# A minibinder on the helical face of an XRE-family regulator

The binder covers a hydrophobic patch formed by several target helices, with charged and polar side chains around its rim. The target is an XRE-family helix-turn-helix domain from a DNA-binding transcriptional regulator of Acidaminococcaceae, and the binder is a helical protein of 70 residues.

Target sequence: MSETKSFQEKCRRLGAKIKYYRTIGGMNQTVLANKLGISYQYLSRIECGKQSPSFPLLVALAEELHVDMAELVSERDSRRF

Starting binder: MSKKTKILLKYIKKFSNKSRANQKIALLLVFYVASGESLKEFAKEAEKIANKESKEEFEEMIKELEEVEQ

Backbone model:
Amino acid sequence: MSETKSFQEKCRRLGAKIKYYRTIGGMNQTVLANKLGISYQYLSRIECGKQSPSFPLLVALAEELHVDMAELVSERDSRRF
Amino acid sequence: MSKKTKILLKYIKKFSNKSRANQKIALLLVFYVASGESLKEFAKEAEKIANKESKEEFEEMIKELEEVEQ
């Protein structure tokens, strides 16, 4: 494996959060991918944790999903009352 | 903006425009900013990814972050 398990775990968590916020925002992968200028297959790999996004792409994801980047990359539940 | 955040943004930018390994370090930096993870844990993971091309910048980054973490 060319990547550490810890980095893979962080990418899986990031991908799951991207999928979650895309889904609750009512957007399918094709729509989001078009907005980002990438293929839906590439977005699908990011959501599954099989591909890490570049930092510019991560910024664009946060903007399109209307989510703070800190929330997307958080490893912990930050829900507060 | 905090001194830690300024340092992290500087190095995120520096690593984002380099090799695939350095781009992964940039992403790890973003994870570090958002987490309660210790600098030691971040440095351990980033060192596994760092390559010879980025070693000097990696070491300088760690030194700057250690100064803020005291």
């Amino acid at each position: 494996m060319s990547e550490t398990k810890s980095f893979q775990e962080k990418c899986r968590r990031l991908g799951a959060k991207i999928k979650y916020y895309r889904t609750i925002g009512g957007m399918n992968q094709t729509v989001l991918a078009n907005k980002l200028g990438i293929s839906y297959q590439y977005l699908s790999r990011i959501e599954c944790g099989k591909q890490s996004p570049s930092f510019p792409l991560l910024v664009a994801l946060a903007e399109e999903l209307h989510v703070d980047m800190a929330e997307l990359v958080s490893e912990r539940d930050s829900r507060r009352f | 903006m905090s001194k830690k955040t300024k340092i992290l943004l500087k190095y995120i930018k520096k690593f984002s425009n380099k090799s695939r390994a350095n781009q992964k370090i940039a992403l790890l930096l973003v994870f570090y900013v958002a987490s309660g993870e210790s600098l030691k844990e971040f440095a351990k993971e980033a060192e596994k990814i760092a390559n010879k091309e980025s070693k000097e910048e990696f070491e300088e980054m760690i030194k700057e972050l250690e100064e803020v973490e005291q």

All structures and binding effects here are model predictions, and experiments might show otherwise.

Binder helix 2 lies across target F7, K10, L14, F55 and V73, flanked by helix 1 at F55 and helix 3 near the target's N-terminus. Each mutant is built on the working design, the best binder so far, and every change is to a binder residue.

## The central patch and its rim

The first mutant is F31->L + A34->V + E45->L + K48->T. F31 sits against target K10, L14 and V73, A34 meets V73, E45 hydrogen-bonds to target S6, and K48 rests on target T4. The model reports severely impaired binding. It cannot place the binder reliably, so the lost ring and hydrogen bond are only suspects.

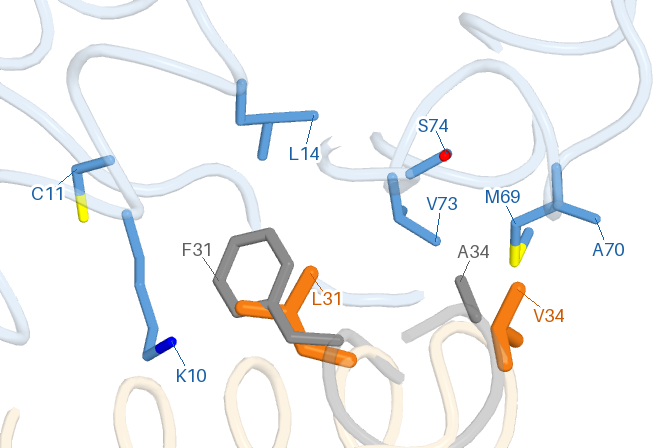
F31->L + A34->V near target K10, L14 and V73, with old side chains gray, new ones orange and target residues blue. Each close-up shows one of several predicted models, with close polar atoms joined by dashes; a bond that most other predictions lack is treated as absent in the text.

I12->T + E37->F alters a contact with target F55 and a salt bridge to target K10. With these in place, predicted engagement is far worse than the working design's. No dependable arrangement emerges. Any relief of repulsion between E37 and target E75 seems outweighed by the contacts given up.

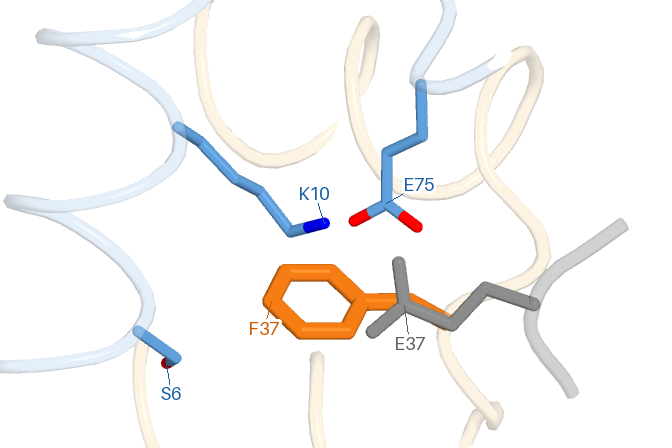
E37->F beside target S6, K10 and E75.

The binder is next changed by V30->A + F31->V + A34->K + E45->D. The helix 2 residues cover target F55, V73, K10 and L14, while E45 reaches target S6. A large predicted impairment follows, with the binding mode unresolved. Shrinking hydrophobic side chains and adding a charge beside them probably suits this patch poorly.

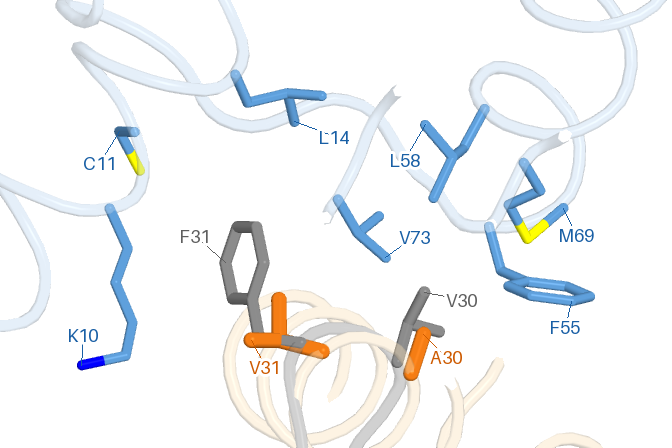
F31->V + V30->A among target K10, L14, F55 and V73.

V30->W + G36->S + K48->R + I49->A replaces the valine on target F55 and V73, a free loop glycine, and the residues on target T4 and F7. The computed affinity trails the working design's. Placement is uncertain, but tryptophan may crowd its site while alanine leaves F7 less covered.

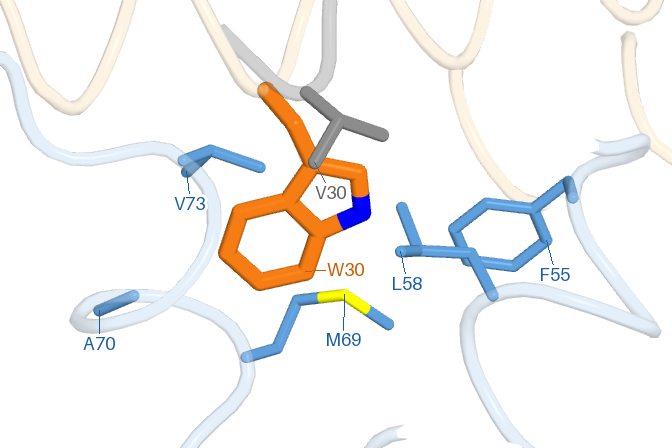
V30->W near target F55, L58, M69 and V73.

## Around the target's N-terminus and F7

In L9->M + K13->L + R20->E + K48->A, only K48 starts with a steady partner, target T4. The model flags an affinity gain, and this becomes the working design. L13 grazes target F55, and A48 brushes target M1 and T4. Such light contacts explain little; reduced positive charge on the binder might contribute.

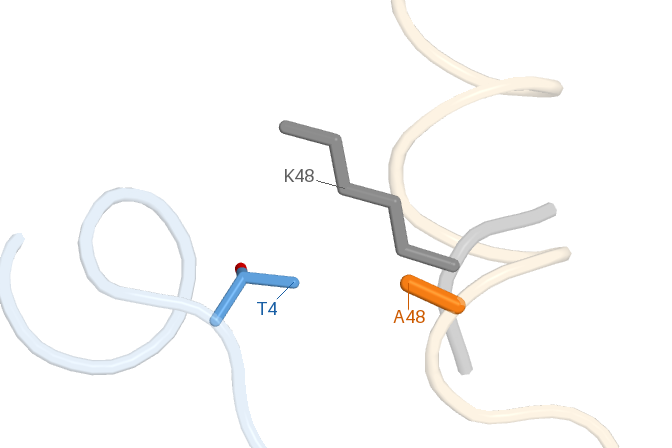
K48->A next to target T4.

L28->A + A34->G + S35->T + I49->L changes two residues on target F7 (L28 and I49), the alanine on target V73 and an unengaged serine. The model reports improved binding, and all four are carried forward. A28 keeps F7, L49 adds target E3, T35 meets target E75, and G34 only skims the surface. Binder F31 now also reaches target F7 and C11, perhaps because smaller neighbours let its ring settle closer.

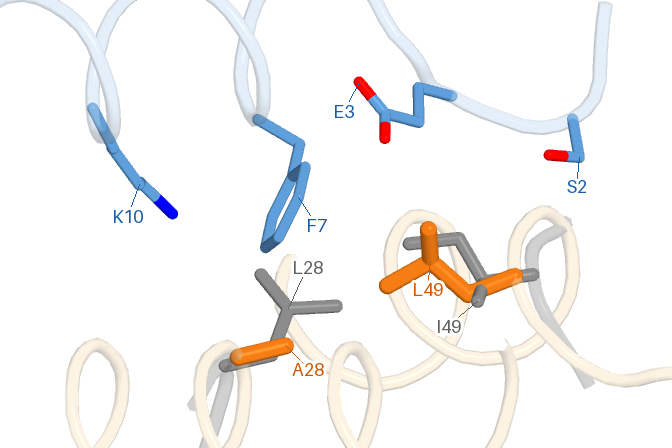
I49->L + L28->A around target E3, F7 and K10.

K24->V + L49->I involves two residues lying against target E3 and F7, with K24 also salt-bridged to E3. The target is predicted to be engaged far less well. Both replacements retain F7 but lose E3, which suggests that holding this acidic edge matters.

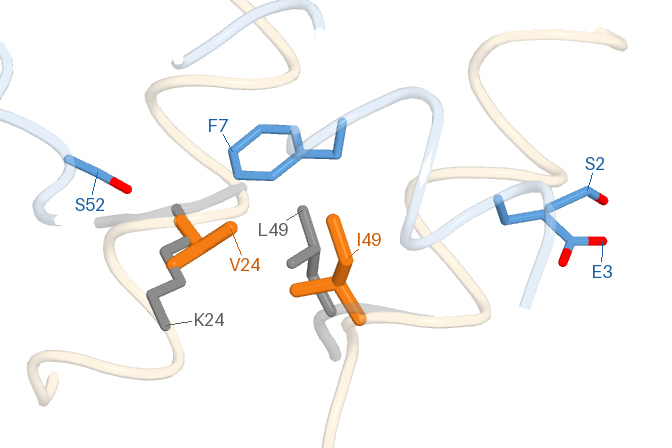
K24->V + L49->I near target E3, F7 and S52.

With T35->V + L49->I, the binder changes where it meets target E75, E3 and F7. What follows is a modelled impairment. V35 still touches E75, while I49 again lacks E3. The loss is milder than the previous one, hinting that removing K24 carries its own cost.

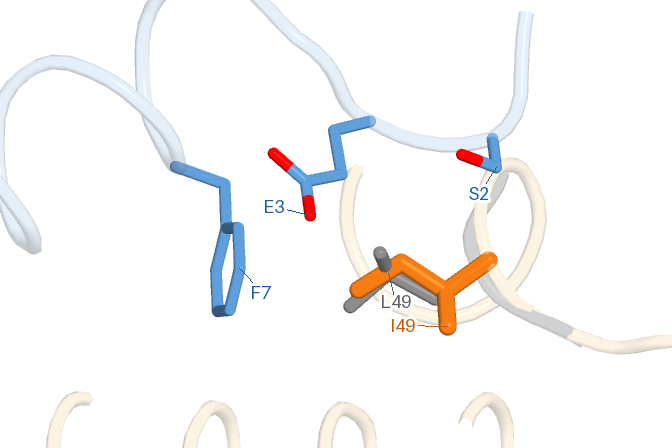
L49->I beside target S2, E3 and F7.

## The middle of helix 2 and its neighbours

L13->N + K24->S + L27->I + E45->L takes in a now unengaged leucine, the salt bridge to target E3, a contact with target S52, and E45's bonds to target S6, K10 and the F7 backbone. Expected affinity falls far below the working design's. The complex is poorly defined, plausibly because two polar anchors go together.

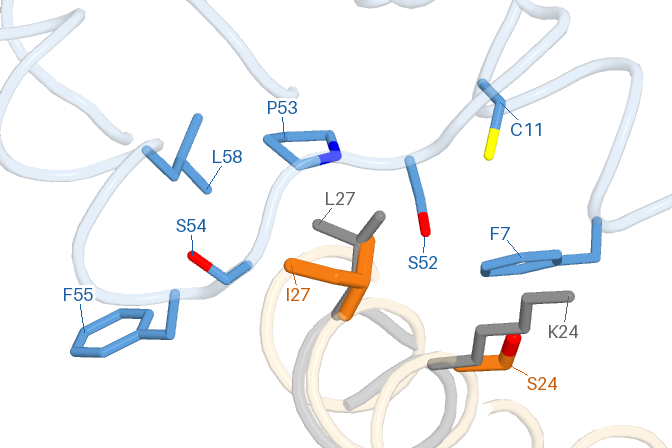
L27->I + K24->S facing target F7, S52 and F55.

In L27->Q + A48->R, the leucine rests on target S52 and the alanine grazes target S2 and T4. The model flags a large affinity loss and offers no trustworthy docking. Glutamine may be too polar beside the hydrophobic patch, though arginine could share the blame.

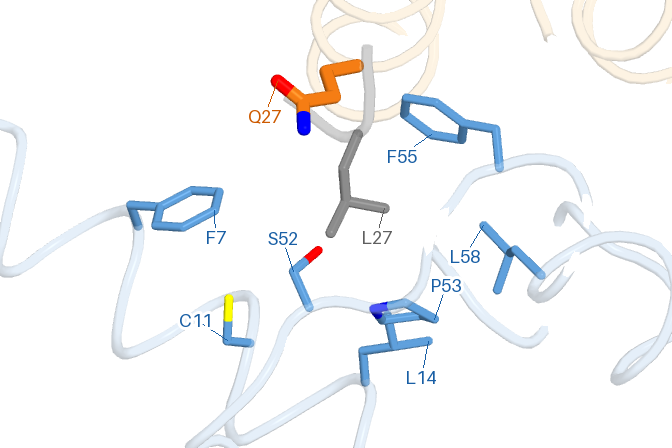
L27->Q among target F7, C11, S52 and F55.

F31->R + L49->V replaces the ring nestled among target F7, K10, C11, L14 and V73, and the leucine on target E3 and F7. Modelled binding is greatly impaired, with no settled geometry. Burying a positive charge next to target K10 is likely to be costly.

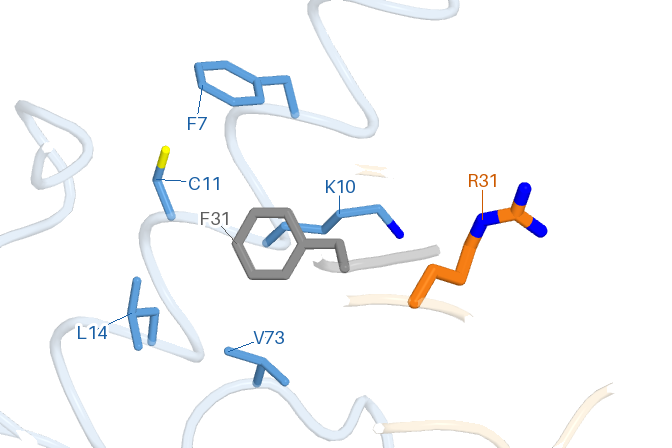
F31->R surrounded by target F7, K10, C11, L14 and V73.

L8->A + V33->L concerns residues with no steady target contact. With the pair in place, predicted engagement is better, and the mutant becomes the working design. Neither new side chain gains a partner, so the contacts do not explain it; the binder's own helices may be better stabilized.

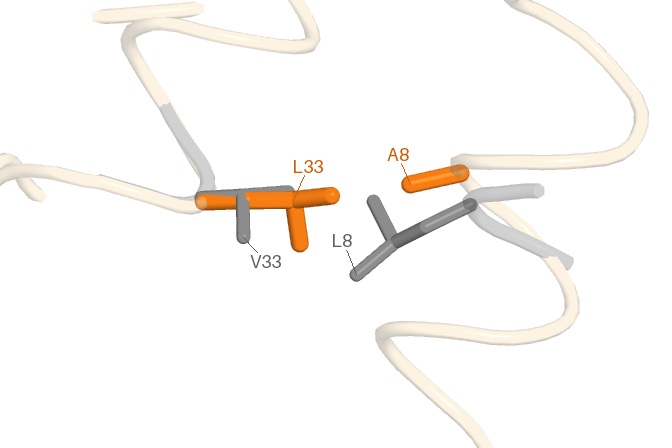
L8->A + V33->L, with no target residue close enough to draw.

The binder then takes I12->A + F31->Y, at the isoleucine on target F55 and the central ring between target F7 and V73. A steep predicted decline follows, and the binder's position is unclear. Tyrosine's hydroxyl may fit the pocket badly, or alanine may leave F55 exposed.

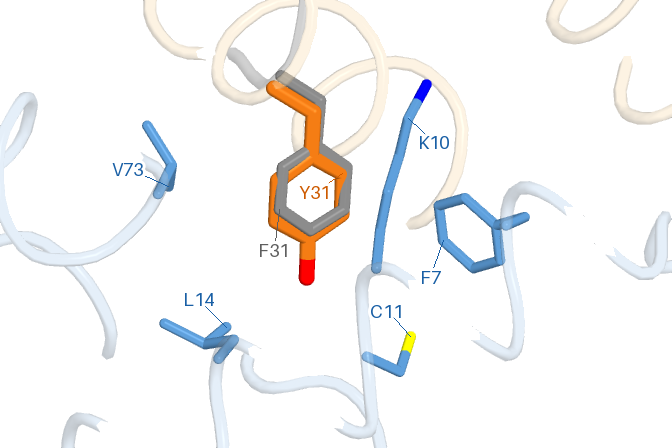
F31->Y against target F7, K10, C11, L14 and V73.

## The flanking helices and the periphery

E20->S + A48->I alters faint contacts with target Q51 and with target M1, S2 and T4. The computed affinity about equals that of the working design, which is retained. I48 lies against S2 and T4, binder E45 gains a hydrogen bond to T4, and S20 has no steady partner. Extra contact with this probably flexible tail seems to buy little.

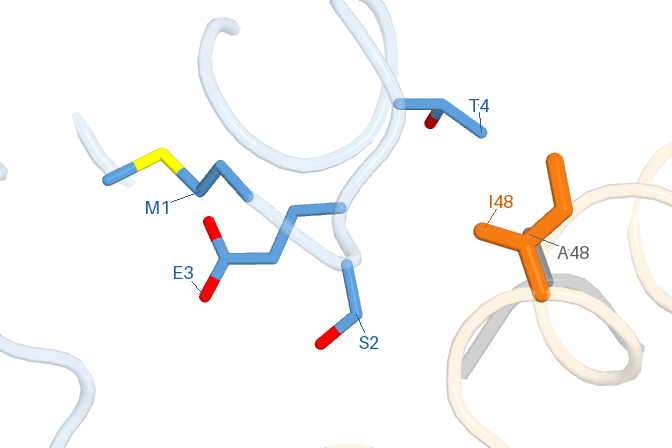
A48->I alongside target M1, S2, E3 and T4.

I12->Y + K24->Q changes the residue on target F55 and the lysine paired with target E3. The prediction points to a major affinity loss, without a credible complex. Glutamine cannot form the salt bridge, and tyrosine may be too bulky.

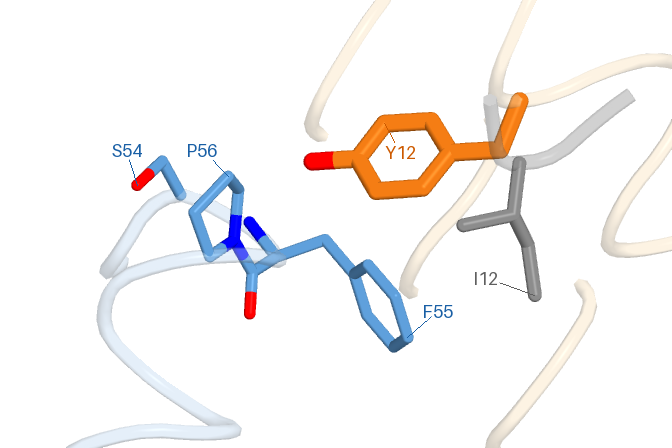
I12->Y, laid onto the earlier design's pose, near target S54, F55 and P56.

In E45->V + E47->A, the first glutamate bonds to target S6, K10 and the F7 backbone, while the second is unengaged. The model reports impaired binding. V45 touches target E3 and F7 but cannot make those bonds. Binder K44 picks up E3 as K24 and L49 lose it, suggesting that E45 helps keep this end of the target in register.

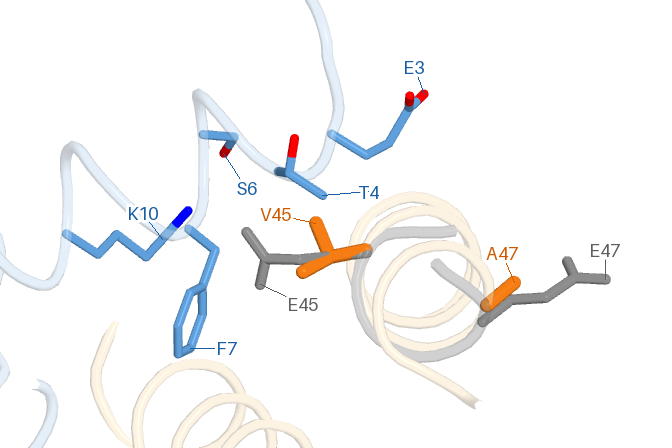
E45->V + E47->A near target E3, S6, F7 and K10.

I12->Y + A48->F puts rings where isoleucine meets target F55 and alanine brushes target S2 and T4. Predicted engagement is far worse, and no reliable placement is found. Both mutants carrying Y12 fare badly, which casts suspicion on it without isolating it.

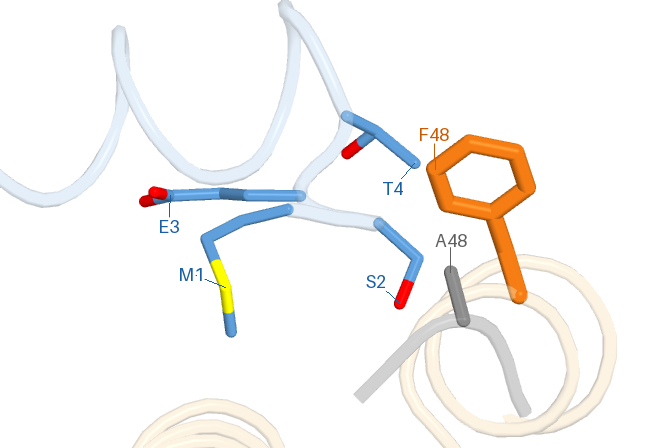
A48->F beside target M1, S2, E3 and T4.

K18->G + V68->A changes a loop residue and a helix 4 residue, neither in steady contact with the target. Predicted binding is enhanced, and both join the working design. They remain off the interface, so the contacts offer no explanation; glycine might ease the turn into helix 2.

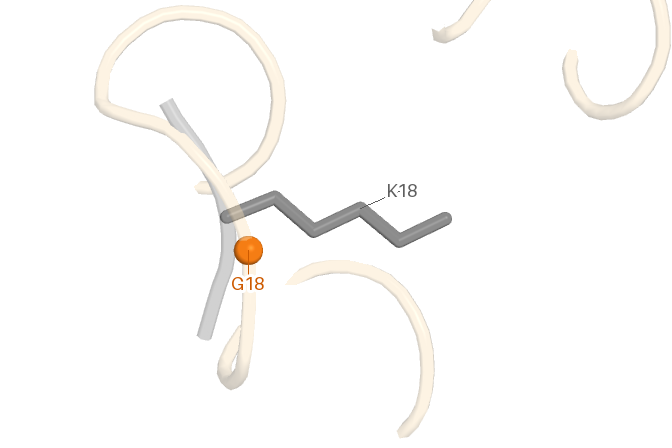
K18->G, with no target residue close enough to draw.

In L27->E + K44->R + A48->Q + L49->K, the leucines cover target F7, S52 and E3, A48 skims the target's tail, and K44 is free. The expected affinity lags far behind the working design's. The binding mode is undetermined, but surrounding F7 with charges probably spoils its burial.

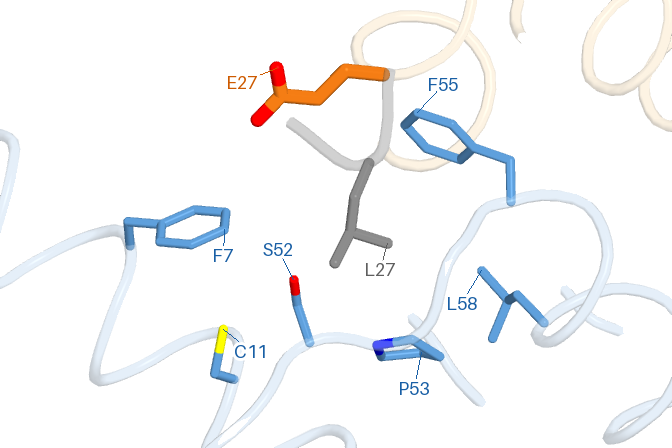
L27->E near target F7, C11, S52 and F55.

## What the surface asks of a binder

The best design is the one completed by K18->G + V68->A, and it is predicted to bind far better than the start, with a confidently modelled interface. It also carries L8->A + L9->M + K13->L + R20->E + L28->A + V33->L + A34->G + S35->T + K48->A + I49->L.

Final binder: MSKKTKIAMKYILKFSNGSEANQKIALALVFYLGTGESLKEFAKEAEALANKESKEEFEEMIKELEEAEQ

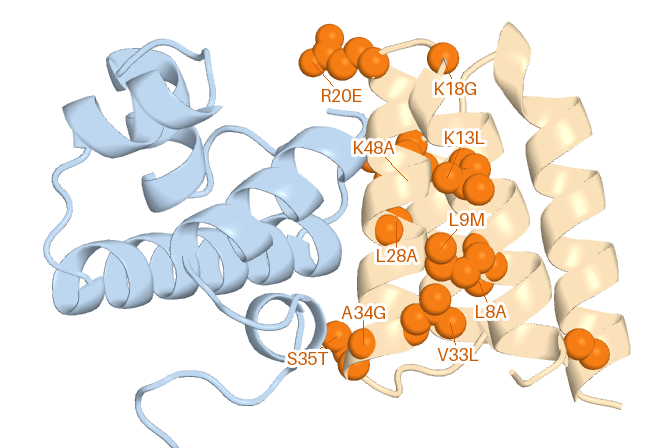
The final complex, with the target pale blue, the binder pale orange and side chains that differ from the start as orange spheres.

The predictions favor a hydrophobic centre built on binder F31, seated among target F7, K10, C11, L14 and V73. Medium aliphatic side chains surround it: I12 and V30 on target F55, and L27 and L49 on target F7. Small residues at binder positions 28 and 34 accompany the ring's broader contact.

At the rim, they favor binder K24 opposite target E3, E37 and E45 opposite target K10, and T35 against target E75, with E45 also hydrogen-bonding to target S6 and the F7 backbone. Binder position 48 accommodates alanine or isoleucine, and changes away from the interface can also improve predicted binding.

They disfavor charged or polar groups in the hydrophobic centre, markedly larger or smaller side chains at binder positions 12 and 30, replacement of F31, and removal of the rim's salt bridges. Because every mutant combines changes, each of these preferences is an inference.